# Mutational analysis of a minibinder against a flavin reductase

## The starting design

The starting design was a 66-residue minibinder modelled against a flavin reductase from Burkholderiaceae, which it engaged mainly through its third helix and C-terminal loop.

Target sequence: MQNQFSAQELRRAFSCFATGVTVITGLNEDAQPVGITISSFNTVSLNPPLVLWSIGSQSDLCNCFRIGQKQLIHVLDINQKELALVFAKQLNKNSIQMEHRIEPSGLMRLANCLAYFECETVAVHEGGDHHIIVARVLSIEQDSDRHPLLFAQSQFNQLALDPEGSIK

Starting design: MRLTDPILISLFKELVEAGKDDEKHEEYQRLKAKIFKEAGITSQDDFLNLHAQYIYEPSEDYGAFQ

This is the structural model for those sequences.
């Protein structure tokens, strides 16, 4: 099948749609915490409370998010670019201080995030080279004093702020 | 700043490979310093922005940033 564009051209065009950045933590088959950086998070429904995100079909973590699996979605703060990079490629985590705790569920909870959604996968759909994870939101937490890490045009971005650090 | 310099792209490729091995932490730090010098940057924030561009544009697509 022929496309009029390369994968790189498509990714660049996708990035024109500004998003937040998330790290989603889950549990592997040995009940050990895992995590992955995702910018495809979006809202689905208020009643029932549903969100979605997608994961590459070749990811070793696909089985961690099957129907019934719990996950913790971390909406990253502007000061958490390093966390985004670590969980994107699982690169040198010794290069950062990763403040976290382990929840009673076994899920890793990263400190200092803008928002947290505790979720459970309720559906998985095929989406080409990705699986679309639909998850029910079980609990929420947010910190109104923090500001989102954004991703746009293939790079990190931030909201414009007034002199007191509030969003204009 | 946009990541267009082929020398920087090559340094980021080496940096990512070094970052996969915990025993190569010193090599990772040396490559990071070379990137700072080659790019003419002094802030960690500028480095992280270039690093994100490298992961997203010239490397293979993973689930990150999608």

Early in helix 3, binder Asp45 formed a salt bridge with target Lys81, and binder Leu48 lay against target Lys81 and Glu82. Further along, binder Tyr56 sat among target Arg11, Ser15, Phe151 and Ser154, while binder Glu57 paired with target Arg12. In the binder's tail, Phe65 rested on target Thr37, Phe151 and Phe156, and Gln66 hydrogen-bonded to target Ser40.

All structures and outcomes described here were computed, and none was checked by experiment. Each candidate was made from the running best and compared with it.

## P58Y

P58Y was predicted to strengthen binding and was carried forward. At the end of binder helix 3, proline had only grazed target Gln8, and tyrosine lightly touched both Gln8 and Arg12. Binder Glu57 lost its backbone hydrogen bond to target Arg11. These contacts did not explain the gain, although removing a proline may have suited the helix.

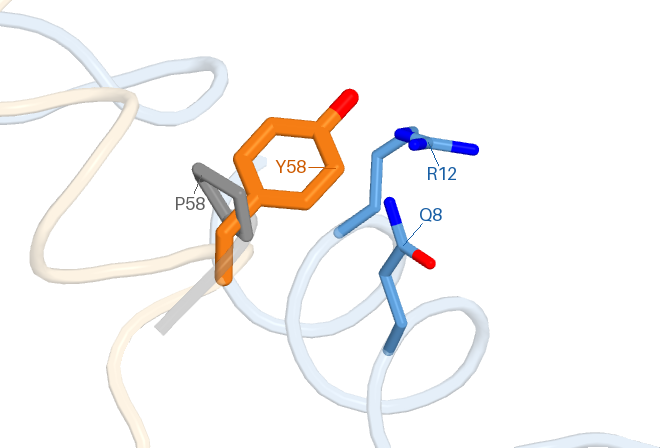
P58Y beside target Gln8 and Arg12, with the old side chain in gray, the new one in orange and target residues in blue. The close-ups each come from a single predicted structure, whose polar contacts are dashed; the description keeps to bonds found in a majority of the models.

## D61E/F65L

The predicted effect of D61E/F65L was negative, and the pair was discarded. In the binder's tail, Glu61 gained a hydrogen bond to target Gln90. Leu65, however, lay against target Phe151 alone, whereas phenylalanine had reached Thr37, Leu85 and Phe156 and made a backbone hydrogen bond to Ser39. Losing the ring probably outweighed the new polar contact.

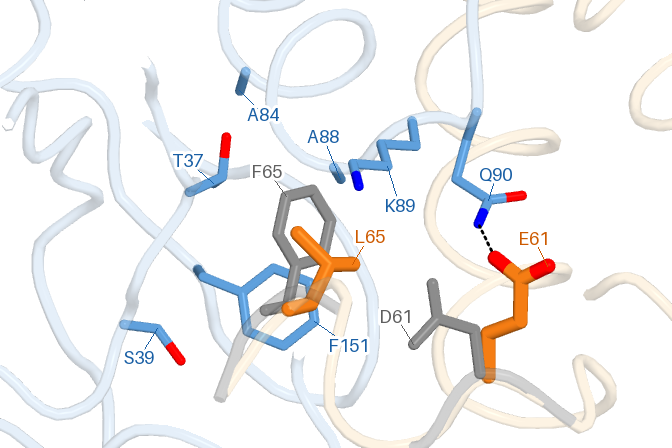
D61E/F65L with nearby target residues, including Thr37, Gln90 and Phe151.

## L48N

The L48N candidate was expected to be a weaker binder and was not kept. In binder helix 3, asparagine met target Lys81 and Leu85 instead of Lys81 and Glu82, and binder Asn49 lost its hydrogen bond to target Lys81. A polar amide was plausibly a poorer partner than leucine for the aliphatic parts of these side chains.

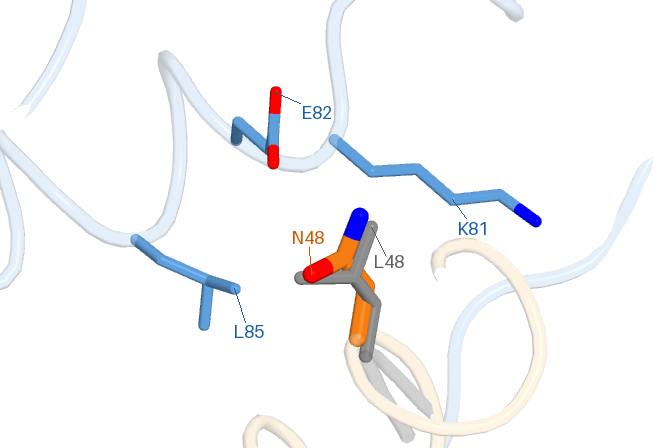
L48N beside target Lys81, Glu82 and Leu85.

## I55M

I55M had a positive predicted effect and entered the running best. The isoleucine in binder helix 3 had rested on target Gln90, and methionine extended this packing to Leu85, perhaps because it is longer and unbranched. Binder His51 and Ser59 gained hydrogen bonds to target Gln90. In the tail, binder Phe65 reached target Val21, although hydrogen bonds to target Ser39 and Gly56 were lost.

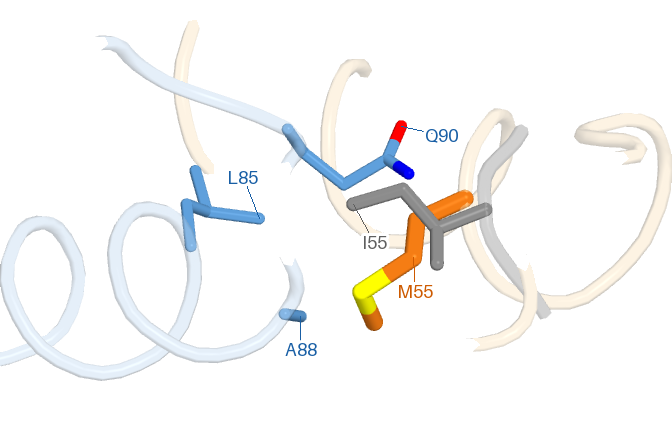
I55M among target Leu85, Ala88 and Gln90.

## S10Q/H51A

Together, S10Q/H51A were predicted to strengthen binding, and both were retained. Binder position 10, in helix 1, had no persistent target contact before or after. In helix 3, His51 had packed against target Leu85 and Gln90 and hydrogen-bonded to the latter's backbone, whereas alanine merely brushed Leu85. Binder Leu48 now reached that leucine, suggesting that a smaller neighbour let the helix settle differently, but neither mutation was tried alone.

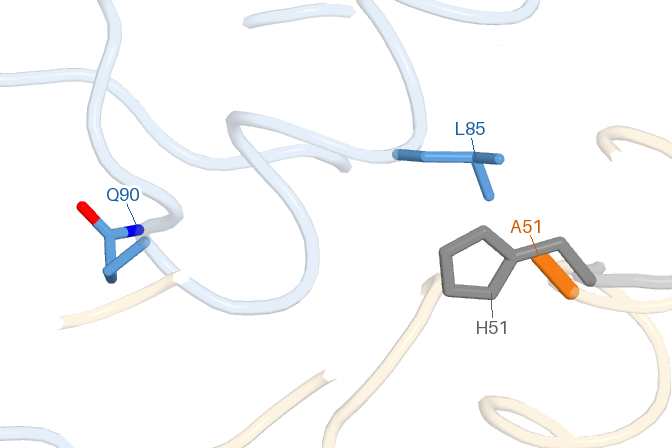
H51A next to target Leu85 and Gln90.

## Y56Q/A64E

Y56Q/A64E was predicted to weaken binding, leaving the running best unchanged. Binder Gln56 preserved the hydrogen bonds to target Arg11 but lacked the tyrosine's packing against Arg11 and Ser15. Binder Glu64 reached target Ile36, Ile38, Ile55 and the Gly56 backbone, while binder Gln66 lost its hydrogen bonds to target Ser39 and Ser40. Either the missing ring or a tail rearranged around a charge among nonpolar residues could have been responsible.

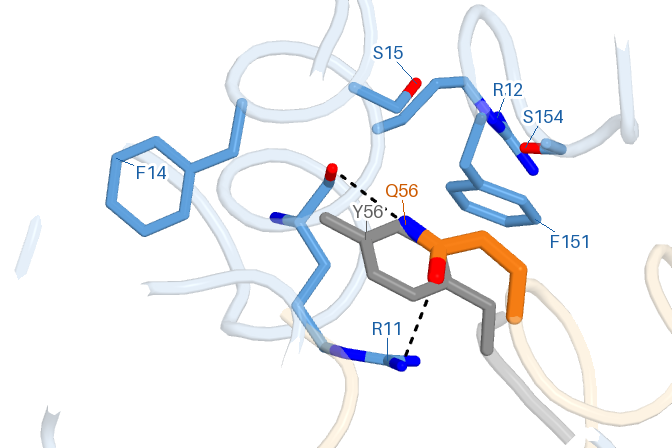
Y56Q with surrounding target residues, including Arg11, Ser15, Phe151 and Ser154.

## K20E

For K20E the predicted effect was negative, so the lysine stayed. From binder helix 1, it had skimmed the target segment from Lys89 to Asn92, where glutamate made no lasting contact. Binder Gln66 also lost a backbone hydrogen bond to target Ser39, though other contacts appeared. Such mixed changes offered no clear explanation.

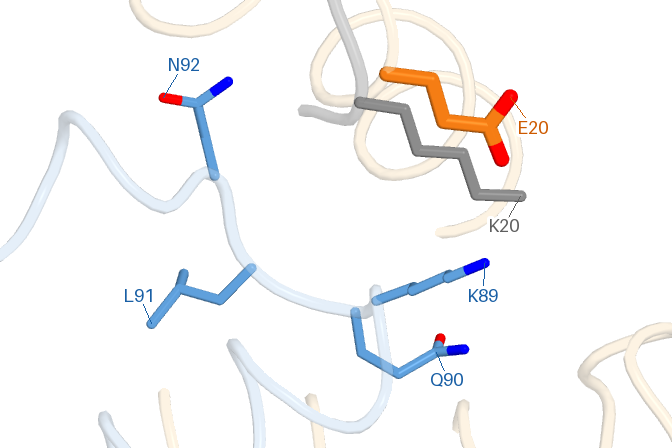
K20E near target Lys89, Gln90, Leu91 and Asn92.

## V16E

A weaker binder was expected from V16E, which was set aside. Valine in binder helix 1 had leaned on target Lys89. Glutamate formed no salt bridge with that lysine, instead packing against and hydrogen-bonding to target Gln90. The new bond may not have repaid the cost of partly desolvating a carboxylate.

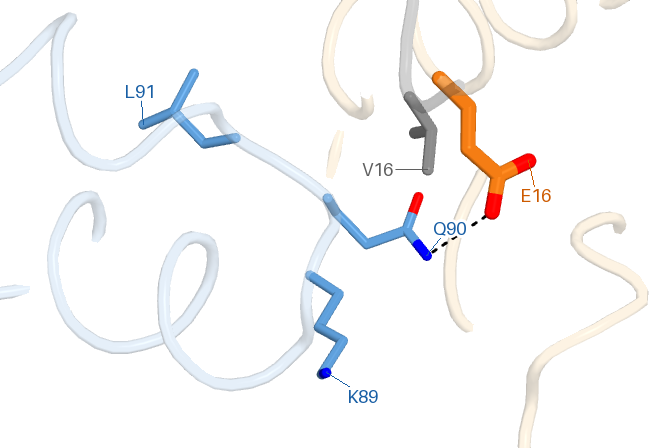
V16E beside target Lys89, Gln90 and Leu91.

## L48N in a new background

Introduced again after I55M and S10Q/H51A, L48N was still predicted to weaken binding and was dropped. Binder Leu48 by then spanned target Lys81, Glu82 and Leu85, and asparagine gave up Lys81. Some packing was gained elsewhere, but binder Asp22 lost its hydrogen bond to target Asn92. The same outcome in two backgrounds supported a preference for a hydrophobic side chain here.

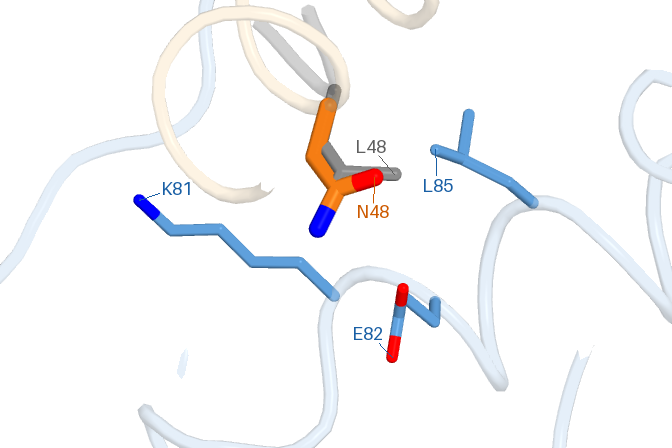
L48N in the later background, with target Lys81, Glu82 and Leu85.

## G19A/D22E/Q44E

The G19A/D22E/Q44E candidate was expected to be a stronger binder and became the running best. In binder helix 1, Ala19 kept the backbone hydrogen bond to target Asn92, and both it and Lys20 now packed against target Leu91. In the following loop, binder Glu22 retained a hydrogen bond to target Asn94 but left Asn92. Binder Glu44, in helix 3, replaced a hydrogen bond to target Glu82 with a close approach of like charges. The added packing and alanine's helix preference may have offset these apparent costs, but the contributions could not be separated.

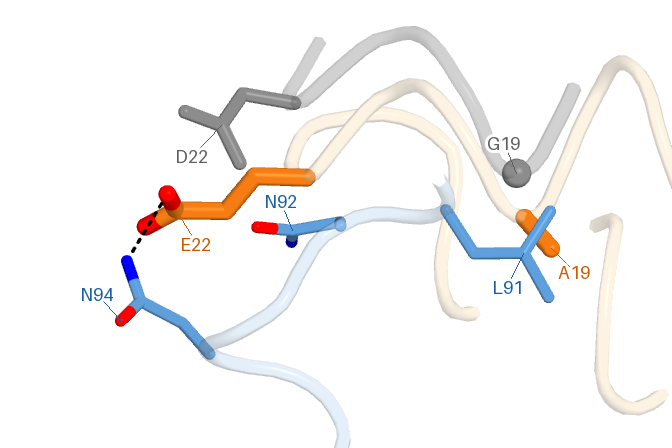
G19A and D22E facing target Leu91, Asn92 and Asn94.

## R2E/A52K

R2E/A52K was predicted to weaken binding greatly and was rejected. Near the binder's N-terminus, Arg2 had been close to the like-charged target Arg12, and glutamate made no stable contact. In helix 3, Ala52 had touched only target Phe156, whereas lysine also spread over Leu85 and Phe151, both of which binder Phe65 lost. A long, charged side chain had probably intruded on the hydrophobic site used by the tail.

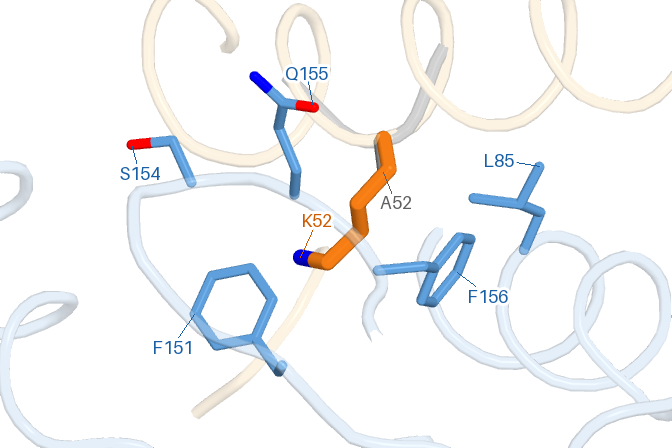
A52K with target residues including Leu85, Phe151 and Phe156.

## A52M/D61Q/A64L

The predicted effect of A52M/D61Q/A64L was negative, and none of the three was kept. Binder Met52 covered target Leu85, Phe151, Gln155 and Phe156, while binder Phe65 lost Leu85 and Phe156, suggesting crowding even without a charge. In the tail, binder Gln61 traded a salt bridge with target Lys89 for a backbone hydrogen bond, another possible cost, and binder Leu64 gained packing against target Ala88.

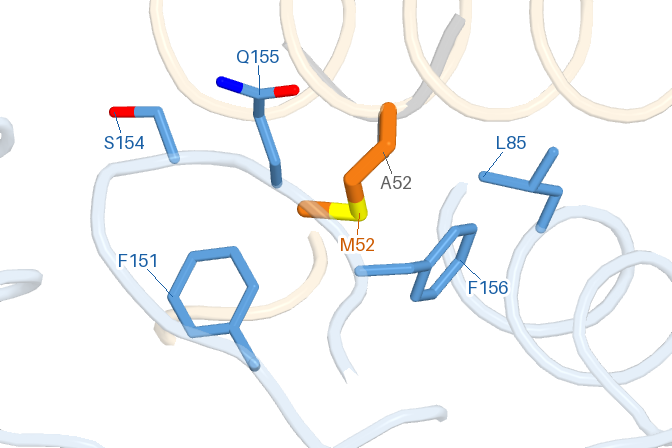
A52M with target residues including Leu85, Phe151, Gln155 and Phe156.

## Y62W

Y62W left predicted binding essentially unchanged and was not adopted. Tyrosine in the binder's tail had made no consistent target contact, whereas tryptophan lay against target Arg11 and His130. Elsewhere, binder Glu22 lost its hydrogen bond to target Asn94. The extra packing brought no evident net benefit.

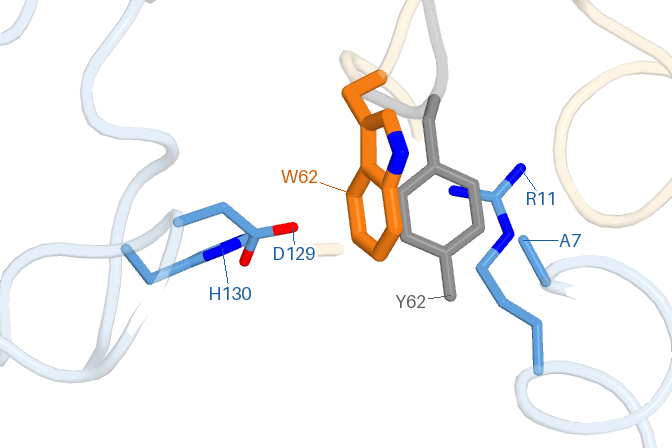
Y62W near target Ala7, Arg11, Asp129 and His130.

## K20N/F65W

With K20N/F65W, the design was expected to be a weaker binder, and the running best stood. Binder Asn20 exchanged packing against target Leu91 for a hydrogen bond to the Lys89 backbone, and binder Ala19 lost its backbone bond to target Asn92. Binder Trp65 occupied much the same site as phenylalanine but lost target Leu85 and the hydrogen bond to Ser39. A shift of helix 1, an oversized ring or both may have been the cause.

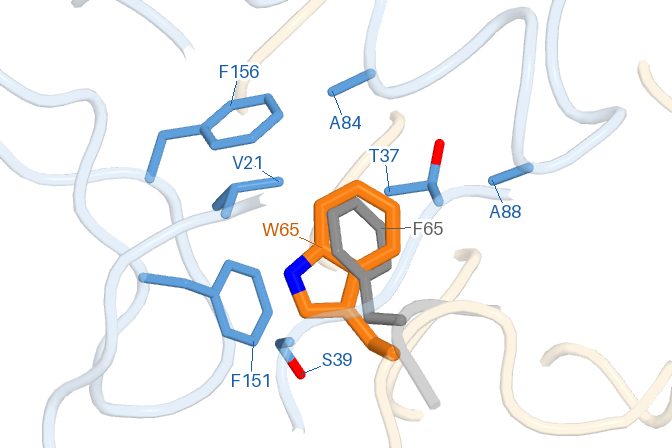
F65W among target residues including Val21, Thr37, Ser39, Phe151 and Phe156.

## A51Y

A51Y had a strongly negative predicted effect, so alanine was retained. Where alanine had scarcely met target Leu85, tyrosine contacted Leu85, Gln90 and Leu91 and hydrogen-bonded to the Gln90 backbone. However, binder Val16 and Lys20 lost their packing against target Lys89 and Leu91, respectively. The ring appeared to compete with helix 1 for this surface, consistent with the earlier gain when histidine was replaced.

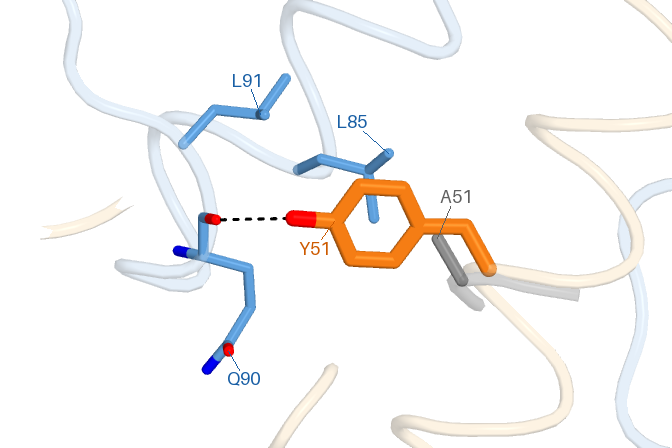
A51Y against target Leu85, Gln90 and Leu91.

## F65K

F65K was predicted to weaken binding and was not carried forward. Binder Phe65 had nestled among target Val21, Thr37, Leu85, Ala88, Phe151 and Phe156, but lysine found no steady partner. Binder Gln66 also lost its hydrogen bonds to target Ser39 and Ser40. This single mutation gave the most direct indication that the ring anchored the tail.

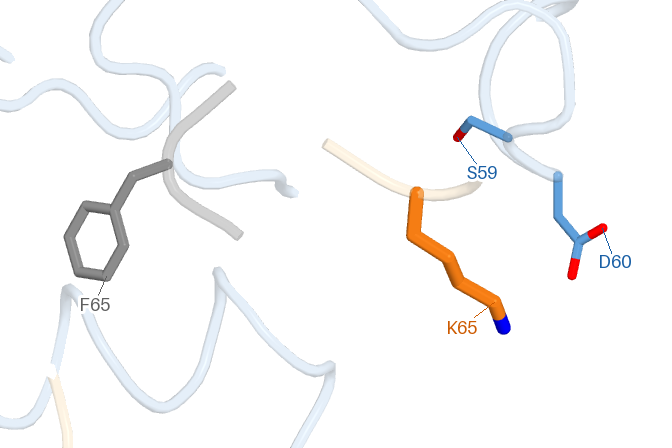
F65K with the old binder superimposed on the new pose, showing target Ser59 and Asp60.

## The final design: S10Q/G19A/D22E/Q44E/H51A/I55M/P58Y

The overall best was the candidate that introduced G19A/D22E/Q44E on top of P58Y, I55M and S10Q/H51A. It was expected to be a far stronger binder than the starting design, and its interface was modelled with confidence.

Final design: MRLTDPILIQLFKELVEAAKDEEKHEEYQRLKAKIFKEAGITSEDDFLNLAAQYMYEYSEDYGAFQ

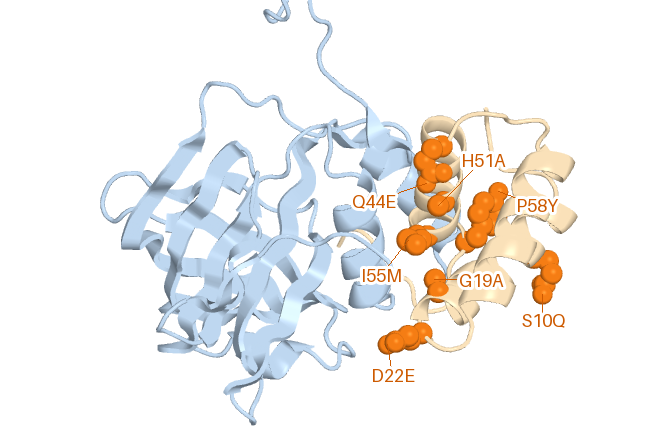
The final complex, with the target in pale blue, the binder in pale orange and side chains that differ from the start as orange spheres.

## What the predictions favored

The predictions favored phenylalanine at binder position 65, filling the hydrophobic site around target Phe151 and Phe156 while the tail backbone bonded to target Ser39 and Ser40. Along helix 3, they favored hydrophobic Leu48 and Met55 against target Leu85, tyrosine over proline at position 58, and probably the Tyr56 ring against target Arg11. Binder Asp45, Glu57 and Asp61 complemented target Lys81, Arg12 and Lys89, although no candidate isolated these salt bridges. In helix 1, binder Val16, Ala19 and Lys20 supplied packing against target Lys89 and Leu91.

Changes to avoid were asparagine at binder position 48, glutamate at 16 or 20, and lysine at 65, where leucine and tryptophan also fared poorly alongside other mutations. Small side chains were preferred at binder position 51 and probably at 52, where bulky residues made contacts of their own but appeared to displace those of helix 1 and Phe65.